# Mutating a nanobody against a Plasmodium berghei Cir/Yir/Bir protein

Target, a putative Cir/Yir/Bir variant antigen of Plasmodium berghei, possibly a single domain: MDINISHMSKFYKLLKLLCDMDTSYNNENSSQALEHAKAFADEYQKLLNDDNNIDNSSYNKVLLVLSNYYNNFEKGRSYNGTSINLSP

Starting binder, a 120-residue nanobody (VHH): QVQLVESGGGLVQPGGSLRLSCAASGFTFSNHRMSWVRQAPGEGFEWVSSISRRGRTGDGDSAKGRFTTSRDDAKNTLYLQMSNLQPEDTGVYYCATMLTDSRGLLRHSWGQGTQVTVSS

Structure prediction before any mutation:
């Protein structure tokens, strides 16, 4: 009920972008890592602003987990001298 | 610059009520979903509630039936009305939003928080 197939597809896309960021970082390709980070931001904002899911507790908990994952990249990483500022 | 300033916290007895406020500036408040998040001492962050741009609310498990989230877009202010407070509600309460910076990257914006302490 809380998470349907359409939600799973979109969350999977976000998770894949996180994996692609990690792969790009490990391959020392900071410009590609930055591109994936921008794509994550764009897609995350679309999911966050979906009013139909505002009262879906599981949906919102997953978004929080994904954003925490994203923050971990910012805290521990520098991409070829470029810093991604993900935290307040 | 972006600022979120929480206020209204304090010491209350179990069963008590508090109304938290969050004054926002530096971005178009009416265009953004807003959230309340809390952190108890020594614990991780817990999602409390969210309110959409259109005023629809979503409540986390801890908030259902006890807390009401509202917004006043004319005043750029987010509110959390808390009732029937219990010791497990003790923690620092933050208002938060998700912005995109000039590079197109996510920026999680949080205030300094306001302390809520529930004890006899």
């Amino acid at each position: 009920m809380d998470i349907n197939i359409s939600h799973m597809s979109k969350f999977y896309k976000l998770l894949k972008l996180l994996c692609d960021m990690d792969t790009s970082y490990n391959n020392e390709n900071s410009s590609q890592a930055l591109e994936h980070a921008k794509a994550f931001a764009d897609e995350y904002q679309k999911l966050l602003n979906d009013d139909n899911n505002i009262d879906n507790s599981s949906y919102n908990k997953v978004l929080l987990v994904l954003s925490n994952y994203y923050n971990n990249f910012e805290k521990g990483r520098s991409y070829n001298g470029t810093s991604i500022n993900l935290s307040p | 610059q972006v600022q979120l300033v929480e206020s209204g916290g304090g010491l209350v007895q179990p069963g008590g009520s508090l109304r938290l406020s969050c004054a926002a500036s530096g971005f178009t408040f009416s265009n953004h979903r807003m959230s309340w998040v809390r952190q108890a001492p020594g614990e991780g962050f817990e999602w409390v509630s969210s309110i959409s741009r259109r005023g629809r609310t979503g409540d986390g498990d801890s908030a259902k039936g006890r807390f009401t989230t509202s917004r006043d877009d004319a005043k750029n202010t987010l509110y959390l009305q808390m009732s029937n407070l219990q010791p497990e509600d003790t923690g620092v309460y933050y208002c938060a939003t998700m912005l995109t910076d000039s590079r197109g990257l996510l920026r999680h914006s949080w205030g300094q928080g306001t302390q809520v302490t529930v004890s006899s």

The site was mostly helical. In the starting complex, the binder's CDR3 lay along the target's Leu34 to Leu48 and reached its Tyr70, while CDR1, CDR2 and the framework met the stretch from Leu48 to Lys61. All structures here were modelled, and all binding outcomes are predictions rather than measurements. Residues are numbered sequentially along each chain, without an antibody numbering scheme. Every mutation was made in the binder, on the running best, which at first was the starting design.

1. R54Y left predicted binding to the target about unchanged. In CDR2, Arg54 had formed a salt bridge with the target's Asp51, whereas the neutral tyrosine only grazed that residue. The charge pair therefore seemed to contribute little, perhaps because water competes well for charged groups at a protein surface. The mutation was not kept.

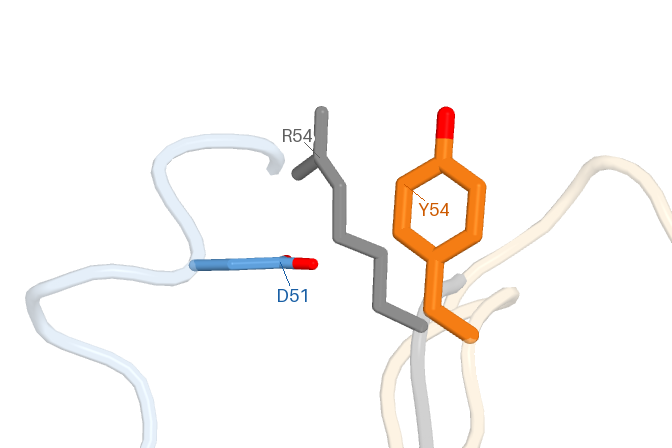
R54Y beside the target's Asp51, with the old side chain in gray, the new one in orange and target residues in blue. In every panel, a dashed line is a polar contact in that particular model; some don't hold up in repeat predictions, and the text doesn't count them.

2. For S52E, the predicted verdict was an impaired binder. Ser52 of CDR2 had rested against the target's Ile54, and the mutant could not be placed reliably on the target. A long, negatively charged glutamate may fit poorly between that hydrophobic side chain and the target's acidic Asp51. Serine stayed.

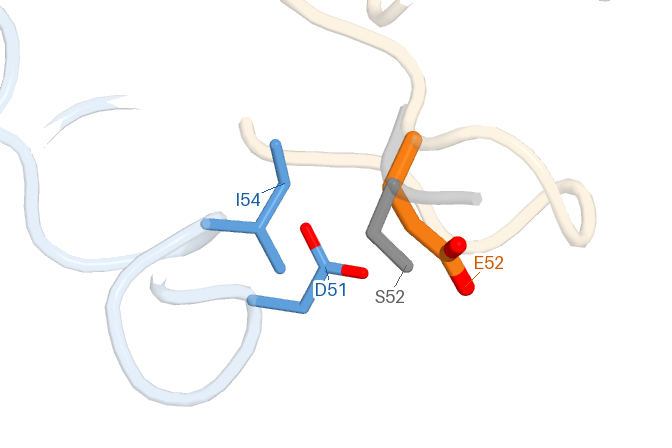
S52E with the target's Asp51 and Ile54.

3. G58K/L99Q, built from the running best, was predicted to be the weaker binder. Gly58 in CDR2 had lightly touched the target's Ile54 and Asp55, and Leu99 in CDR3 had brushed its Gln45. The mutant's binding mode was uncertain. Lysine may have needed room or backbone freedom that only glycine allowed, but the two mutations could not be judged separately, and both were dropped.

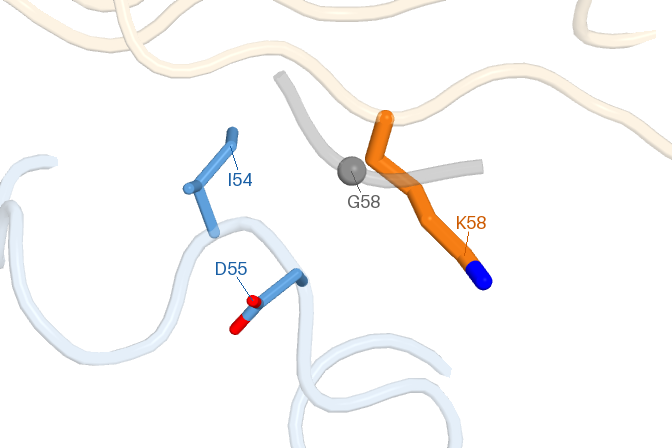
G58K with the target's Ile54 and Asp55.

4. G58R/L105H greatly weakened predicted binding and was discarded. Leu105 of CDR3 had covered the target's Leu34, Ala37 and Lys38, a surface suited to an aliphatic side chain. No dependable complex emerged. The more polar histidine may have matched that patch badly, or arginine may have crowded the space around the binder's position 58.

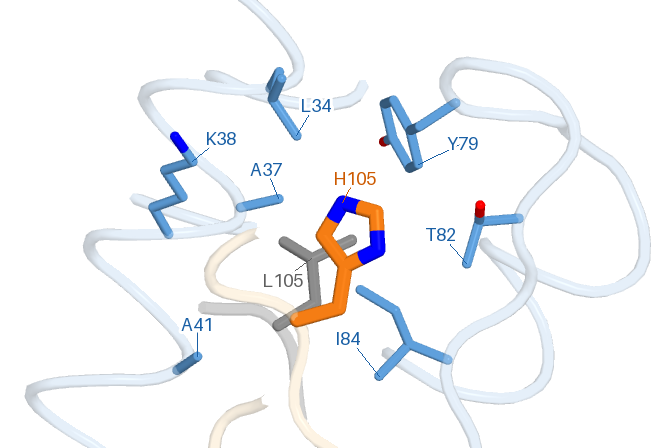
L105H with target residues including Leu34, Ala37 and Lys38.

5. M98E came out as an equivalent binder in the prediction and was not adopted. Met98 of CDR3 had lain against the target's Tyr44 and Leu48, with a backbone hydrogen bond to Gln45. Glutamate kept the packing and bonded to the target's Ser67, but both it and the binder's Thr100 lost their bonds to Gln45. Gains and losses may have cancelled.

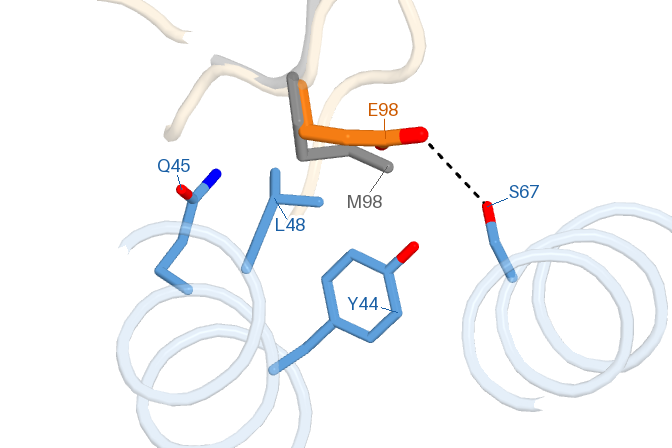
M98E with the target's Tyr44, Gln45, Leu48 and Ser67.

6. R33K/L99F was predicted to bind neither more nor less strongly than the running best. In CDR1, lysine reproduced arginine's contacts, packing against the target's Leu48 and Ile54 and hydrogen bonding to Asn60 and the Leu48 backbone. The binder's Phe99, like the leucine before it, only skimmed the target's Gln45. The similar contacts fitted the similar outcome, and neither mutation was retained.

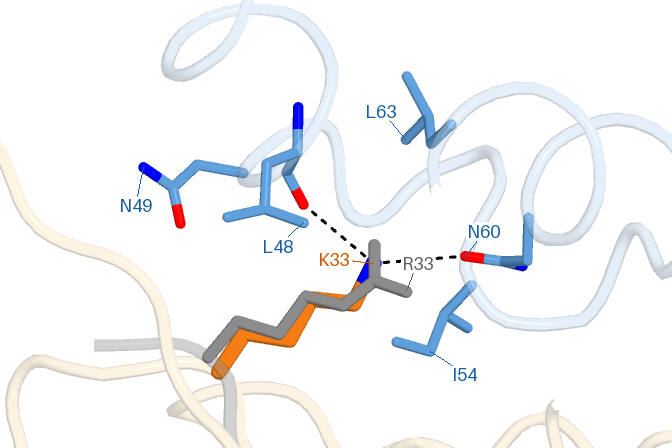
R33K with target residues including Leu48, Ile54 and Asn60.

7. T57P made no appreciable difference to predicted binding. Threonine and proline both sat at the fringe of the interface, in faint contact with the target's Ile54 and Asp55. CDR2 apparently tolerated a more rigid backbone here without profiting from it, so the running best stood.

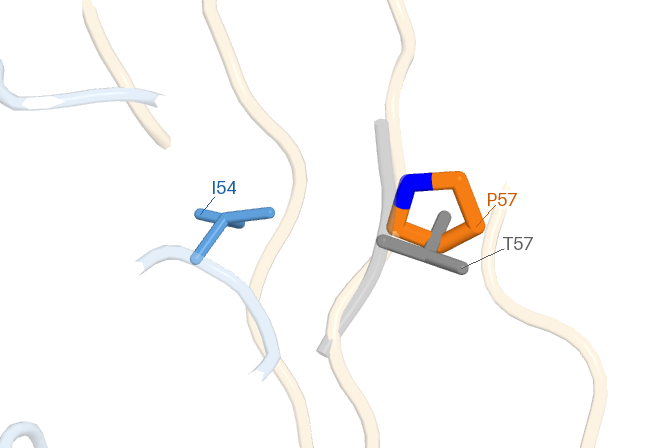
T57P with the target's Ile54.

8. M98F/H108S was judged an improved binder by prediction and became the running best. Phe98 preserved methionine's contacts with the target's Tyr44, Leu48 and Gln45, and also reached Ser67. Further along CDR3, His108 had hardly met the target's Ser67 and Asn71, but the smaller serine hydrogen bonded to Asn71. The binder's Leu105 also gained contact with the target's Leu86. A broad ring and a compact polar group plausibly fitted these helices better, though their separate contributions were unknown.

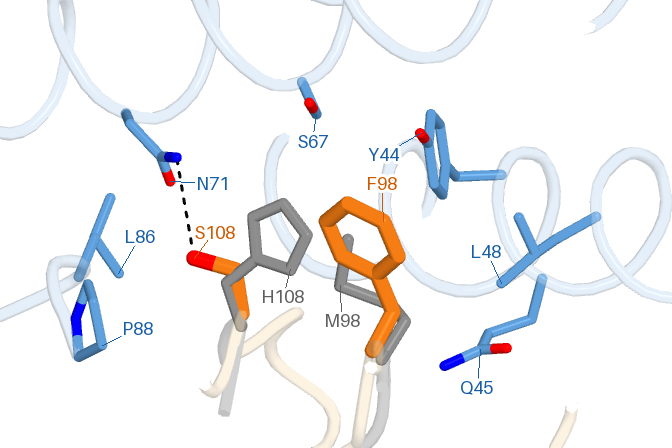
M98F/H108S with target residues including Tyr44, Leu48, Ser67 and Asn71.

9. R56K/G58Y, made on this new background, was a much weaker binder in the prediction and was rejected. Arg56 of CDR2 had hydrogen bonded to the backbone of the target's Asp51 and leaned on Ile54. The mutant found no well-defined position. Lysine keeps the charge but lacks arginine's flat, branched hydrogen-bonding group, while tyrosine put bulk where glycine had none. Either could have been responsible.

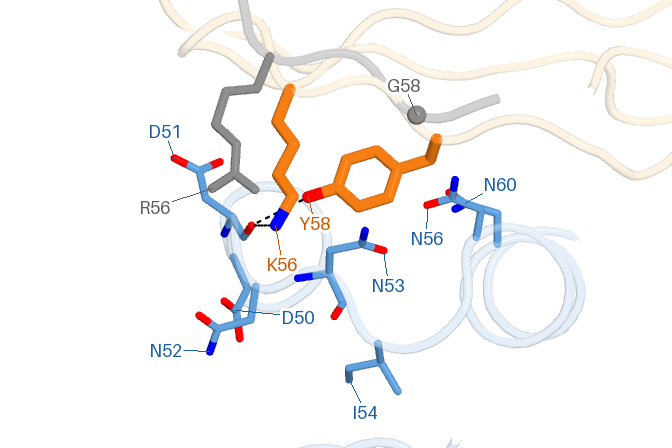
R56K/G58Y with target residues including Asp51 and Ile54.

10. F98M/T100E sharply reduced predicted binding, left the complex uncertain and was not kept. It removed the ring lying against the target's Tyr44, Leu48 and Ser67, along with the threonine that bonded to its Gln45. Since methionine had supported a defined interface in the starting design, the longer, charged Glu100 was the likelier source of disruption, although it was not tested alone.

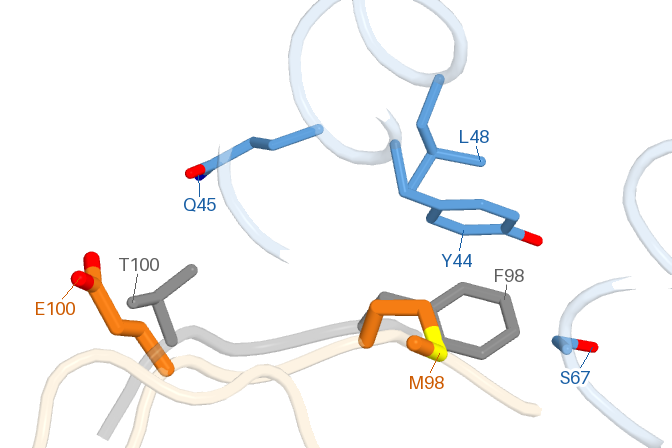
F98M/T100E with the target's Tyr44, Gln45, Leu48 and Ser67.

11. For R33H, the predicted verdict was a better binder, and it became the running best. Arg33 had touched the target's Leu48 and hydrogen bonded to its backbone and to Asn60. Histidine gave up those bonds and nestled against Leu48 and Ile54. The binder's Leu105 and Leu106 also lost contact with the target's Leu86 and Gln45, respectively. A compact, mostly neutral ring may suit this hydrophobic spot better than the long, charged arginine or lysine.

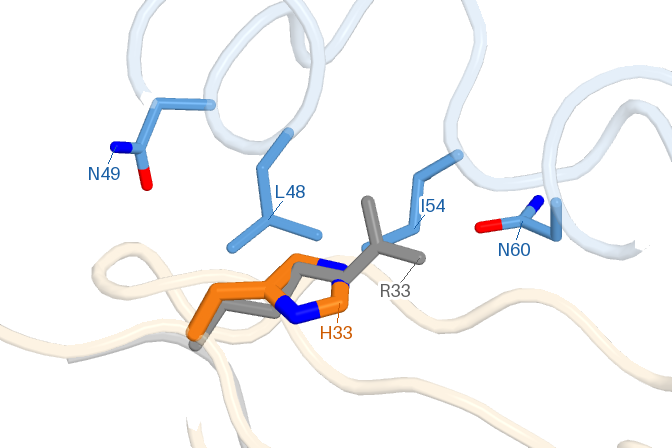
R33H with the target's Leu48, Asn49, Ile54 and Asn60.

12. R107H/S108L was predicted to bind far more weakly than the running best and was set aside. Arg107 of CDR3 had no lasting target contact, and Ser108 touched the target's Asn71 only lightly in this background. The mutant could not be placed with confidence, and such sparse contacts did not explain the loss. Leucine may have been too bulky, or arginine may have supported the loop's shape.

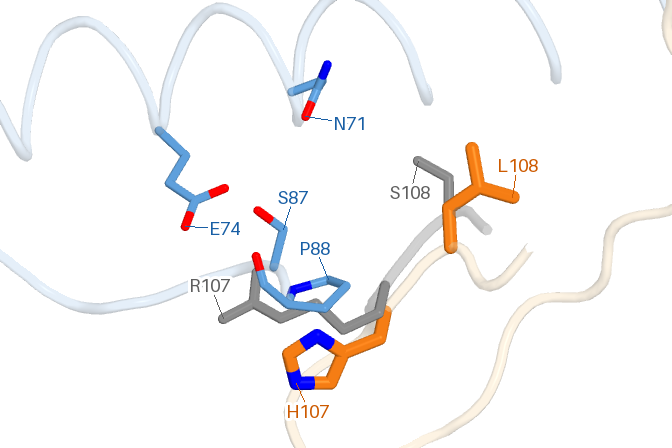
R107H/S108L with the target's Asn71, Glu74, Ser87 and Pro88.

13. L99F/L106F strengthened predicted binding and became the running best. In CDR3, Phe106 kept leucine's contacts with the target's Phe40, Ala41, Tyr44 and Tyr70 and added Ser67, while Phe99 remained marginal beside Gln45. The binder's His33 gained a hydrogen bond to the target's Leu48 backbone, whereas Thr100 lost its bond to Gln45 and Leu105 left Lys38. Fuller occupation of an aromatic pocket by Phe106 was a plausible explanation, but neither mutation was isolated.

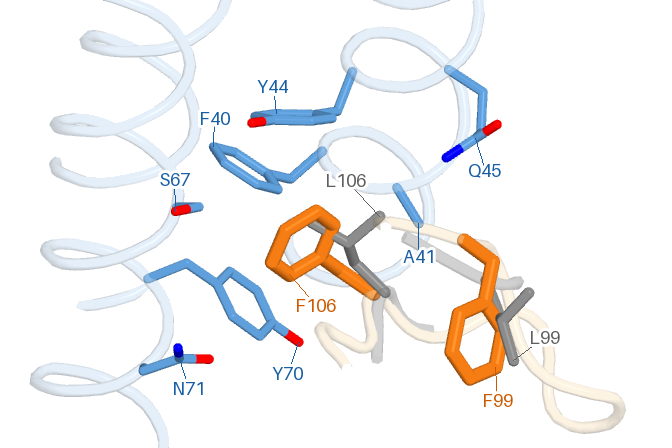
L99F/L106F with target residues including Phe40, Tyr44, Gln45 and Tyr70.

14. S52N gave a comparable binder by prediction, so serine remained. Ser52 now only brushed the target's Asp51 and Ile54; asparagine bonded to the former and pressed against the latter. The binder's Asp59 gained a backbone bond to the target's Asp55, but Arg53 lost contact with Asn49 and Arg56 lost its bond to the Asp51 backbone. Unlike glutamate, this neutral amide was tolerated, though it seemed merely to redistribute CDR2 contacts.

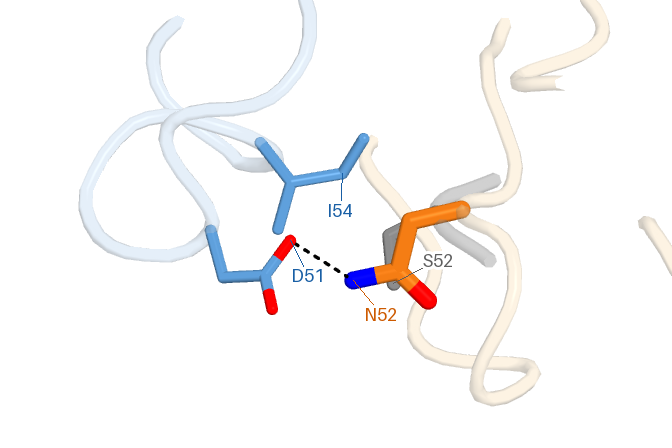
S52N with the target's Asp51 and Ile54.

15. R53Q/S108W was much the weaker binder in the computed comparison and was dropped. Gln53 in CDR2 retained little of arginine's contact with the target's Asn49. Trp108 exchanged serine's bond to the target's Asn71 for one to Tyr44, and lay against Tyr44 and Leu48. The binder's Phe98 lost its Gln45 bond and Ser67 contact, and framework Trp110 left the target's Leu64. New contacts from the binder's Arg103 to the Tyr79 backbone and Leu105 to Lys38 did not compensate. The large indole may have displaced its neighbours, though R53Q could also have contributed.

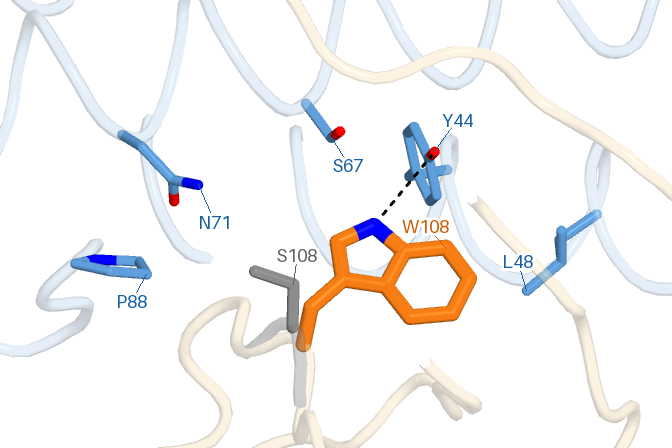
S108W with target residues including Tyr44, Leu48, Ser67 and Asn71.

16. R54N/F106M weakened predicted binding and was not carried forward. Asn54 replaced the salt bridge to the target's Asp51 with a hydrogen bond. Met106 touched the same pocket residues as phenylalanine, but the binder's Ser108 lost its bond to the target's Asn71. Because R54Y had shed the salt bridge harmlessly, suspicion fell more on the flexible methionine, which may have filled the pocket less snugly.

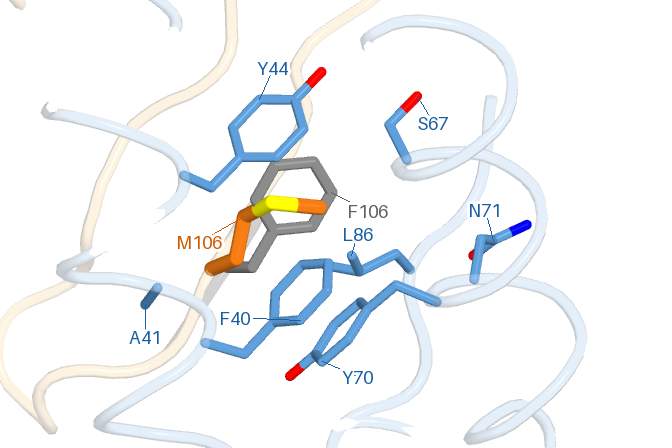
F106M with target residues including Phe40, Tyr44, Tyr70 and Asn71.

17. For G104T, the predicted verdict was a severely impaired binder, and glycine stayed. Both residues only grazed the target's Lys38 and Ala41, and the binder's Leu105 even regained contact with Lys38. The contacts did not account for the result. CDR3 may need a backbone conformation here that glycine adopts easily and the branched threonine does not.

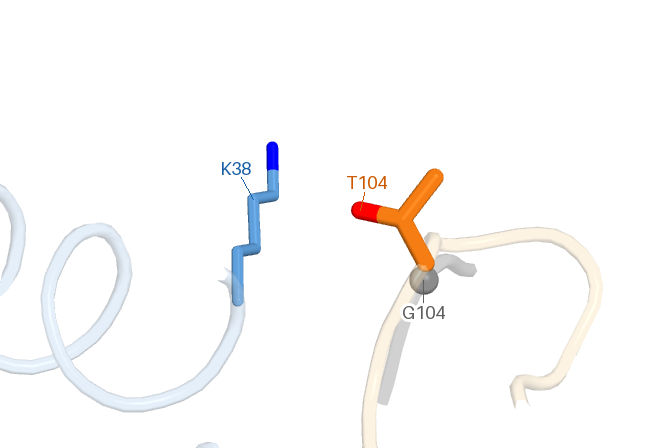
G104T with the target's Lys38.

18. G58L/F106L was predicted to bind far more weakly than the running best and was rejected. It added a side chain near the target's Ile54 and Asp55 and removed the ring from the pocket lined by Phe40, Tyr44 and Tyr70. No reliable binding mode remained. Leu106 had been compatible with earlier complexes, which pointed to the loss of Gly58, though that position was never changed alone.

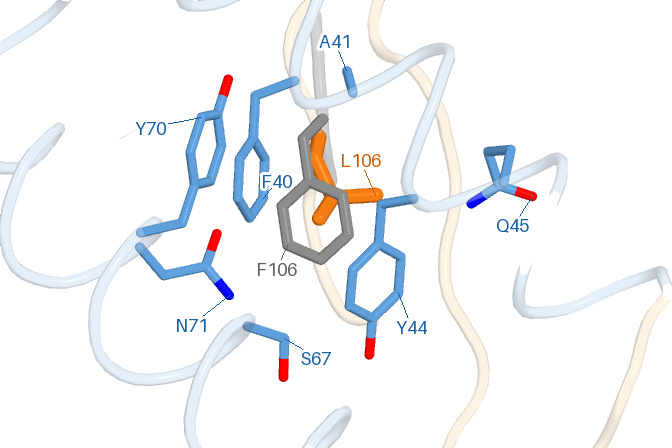
F106L with target residues including Phe40, Ala41, Tyr44 and Tyr70.

The best design overall was mutant 13, carrying R33H/M98F/L99F/L106F/H108S. It was predicted to bind far better than the starting nanobody, with a confidently modelled interface.

Final sequence: QVQLVESGGGLVQPGGSLRLSCAASGFTFSNHHMSWVRQAPGEGFEWVSSISRRGRTGDGDSAKGRFTTSRDDAKNTLYLQMSNLQPEDTGVYYCATFFTDSRGLFRSSWGQGTQVTVSS

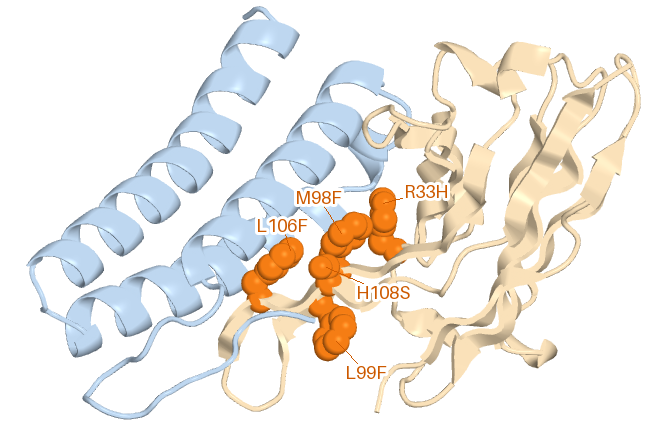
The whole final complex, with the target in pale blue, the binder in pale orange and side chains that differ from the start as orange spheres.

The predictions favor a binder that covers this target's hydrophobic helical surfaces with well-fitted rings: Phe106 among the target's Phe40, Ala41, Tyr44 and Tyr70, Phe98 against Tyr44 and Ser67, and His33 against Leu48 and Ile54. Of these, only His33 was shown to help on its own. Around that core, they favor aliphatic Leu105 on the target's Leu34 and Ala37, a small polar Ser108 bonding to Asn71, and Arg56 at the Asp51 backbone. The binder's framework adds hydrophobic support, with Val37 and Trp110 on the target's Leu64 and Trp47 on Ser57 and Asn60.

The predictions argue against glutamate at binder position 52 and threonine in place of Gly104. Less certainly, since the evidence came from paired mutations, they also disfavor replacing Gly58, adding bulk at 108 or placing an acid at 100. The salt bridge from binder position 54 appeared dispensable, and new hydrogen bonds brought no predicted gain at 52 or 98 when they came at the expense of existing ones.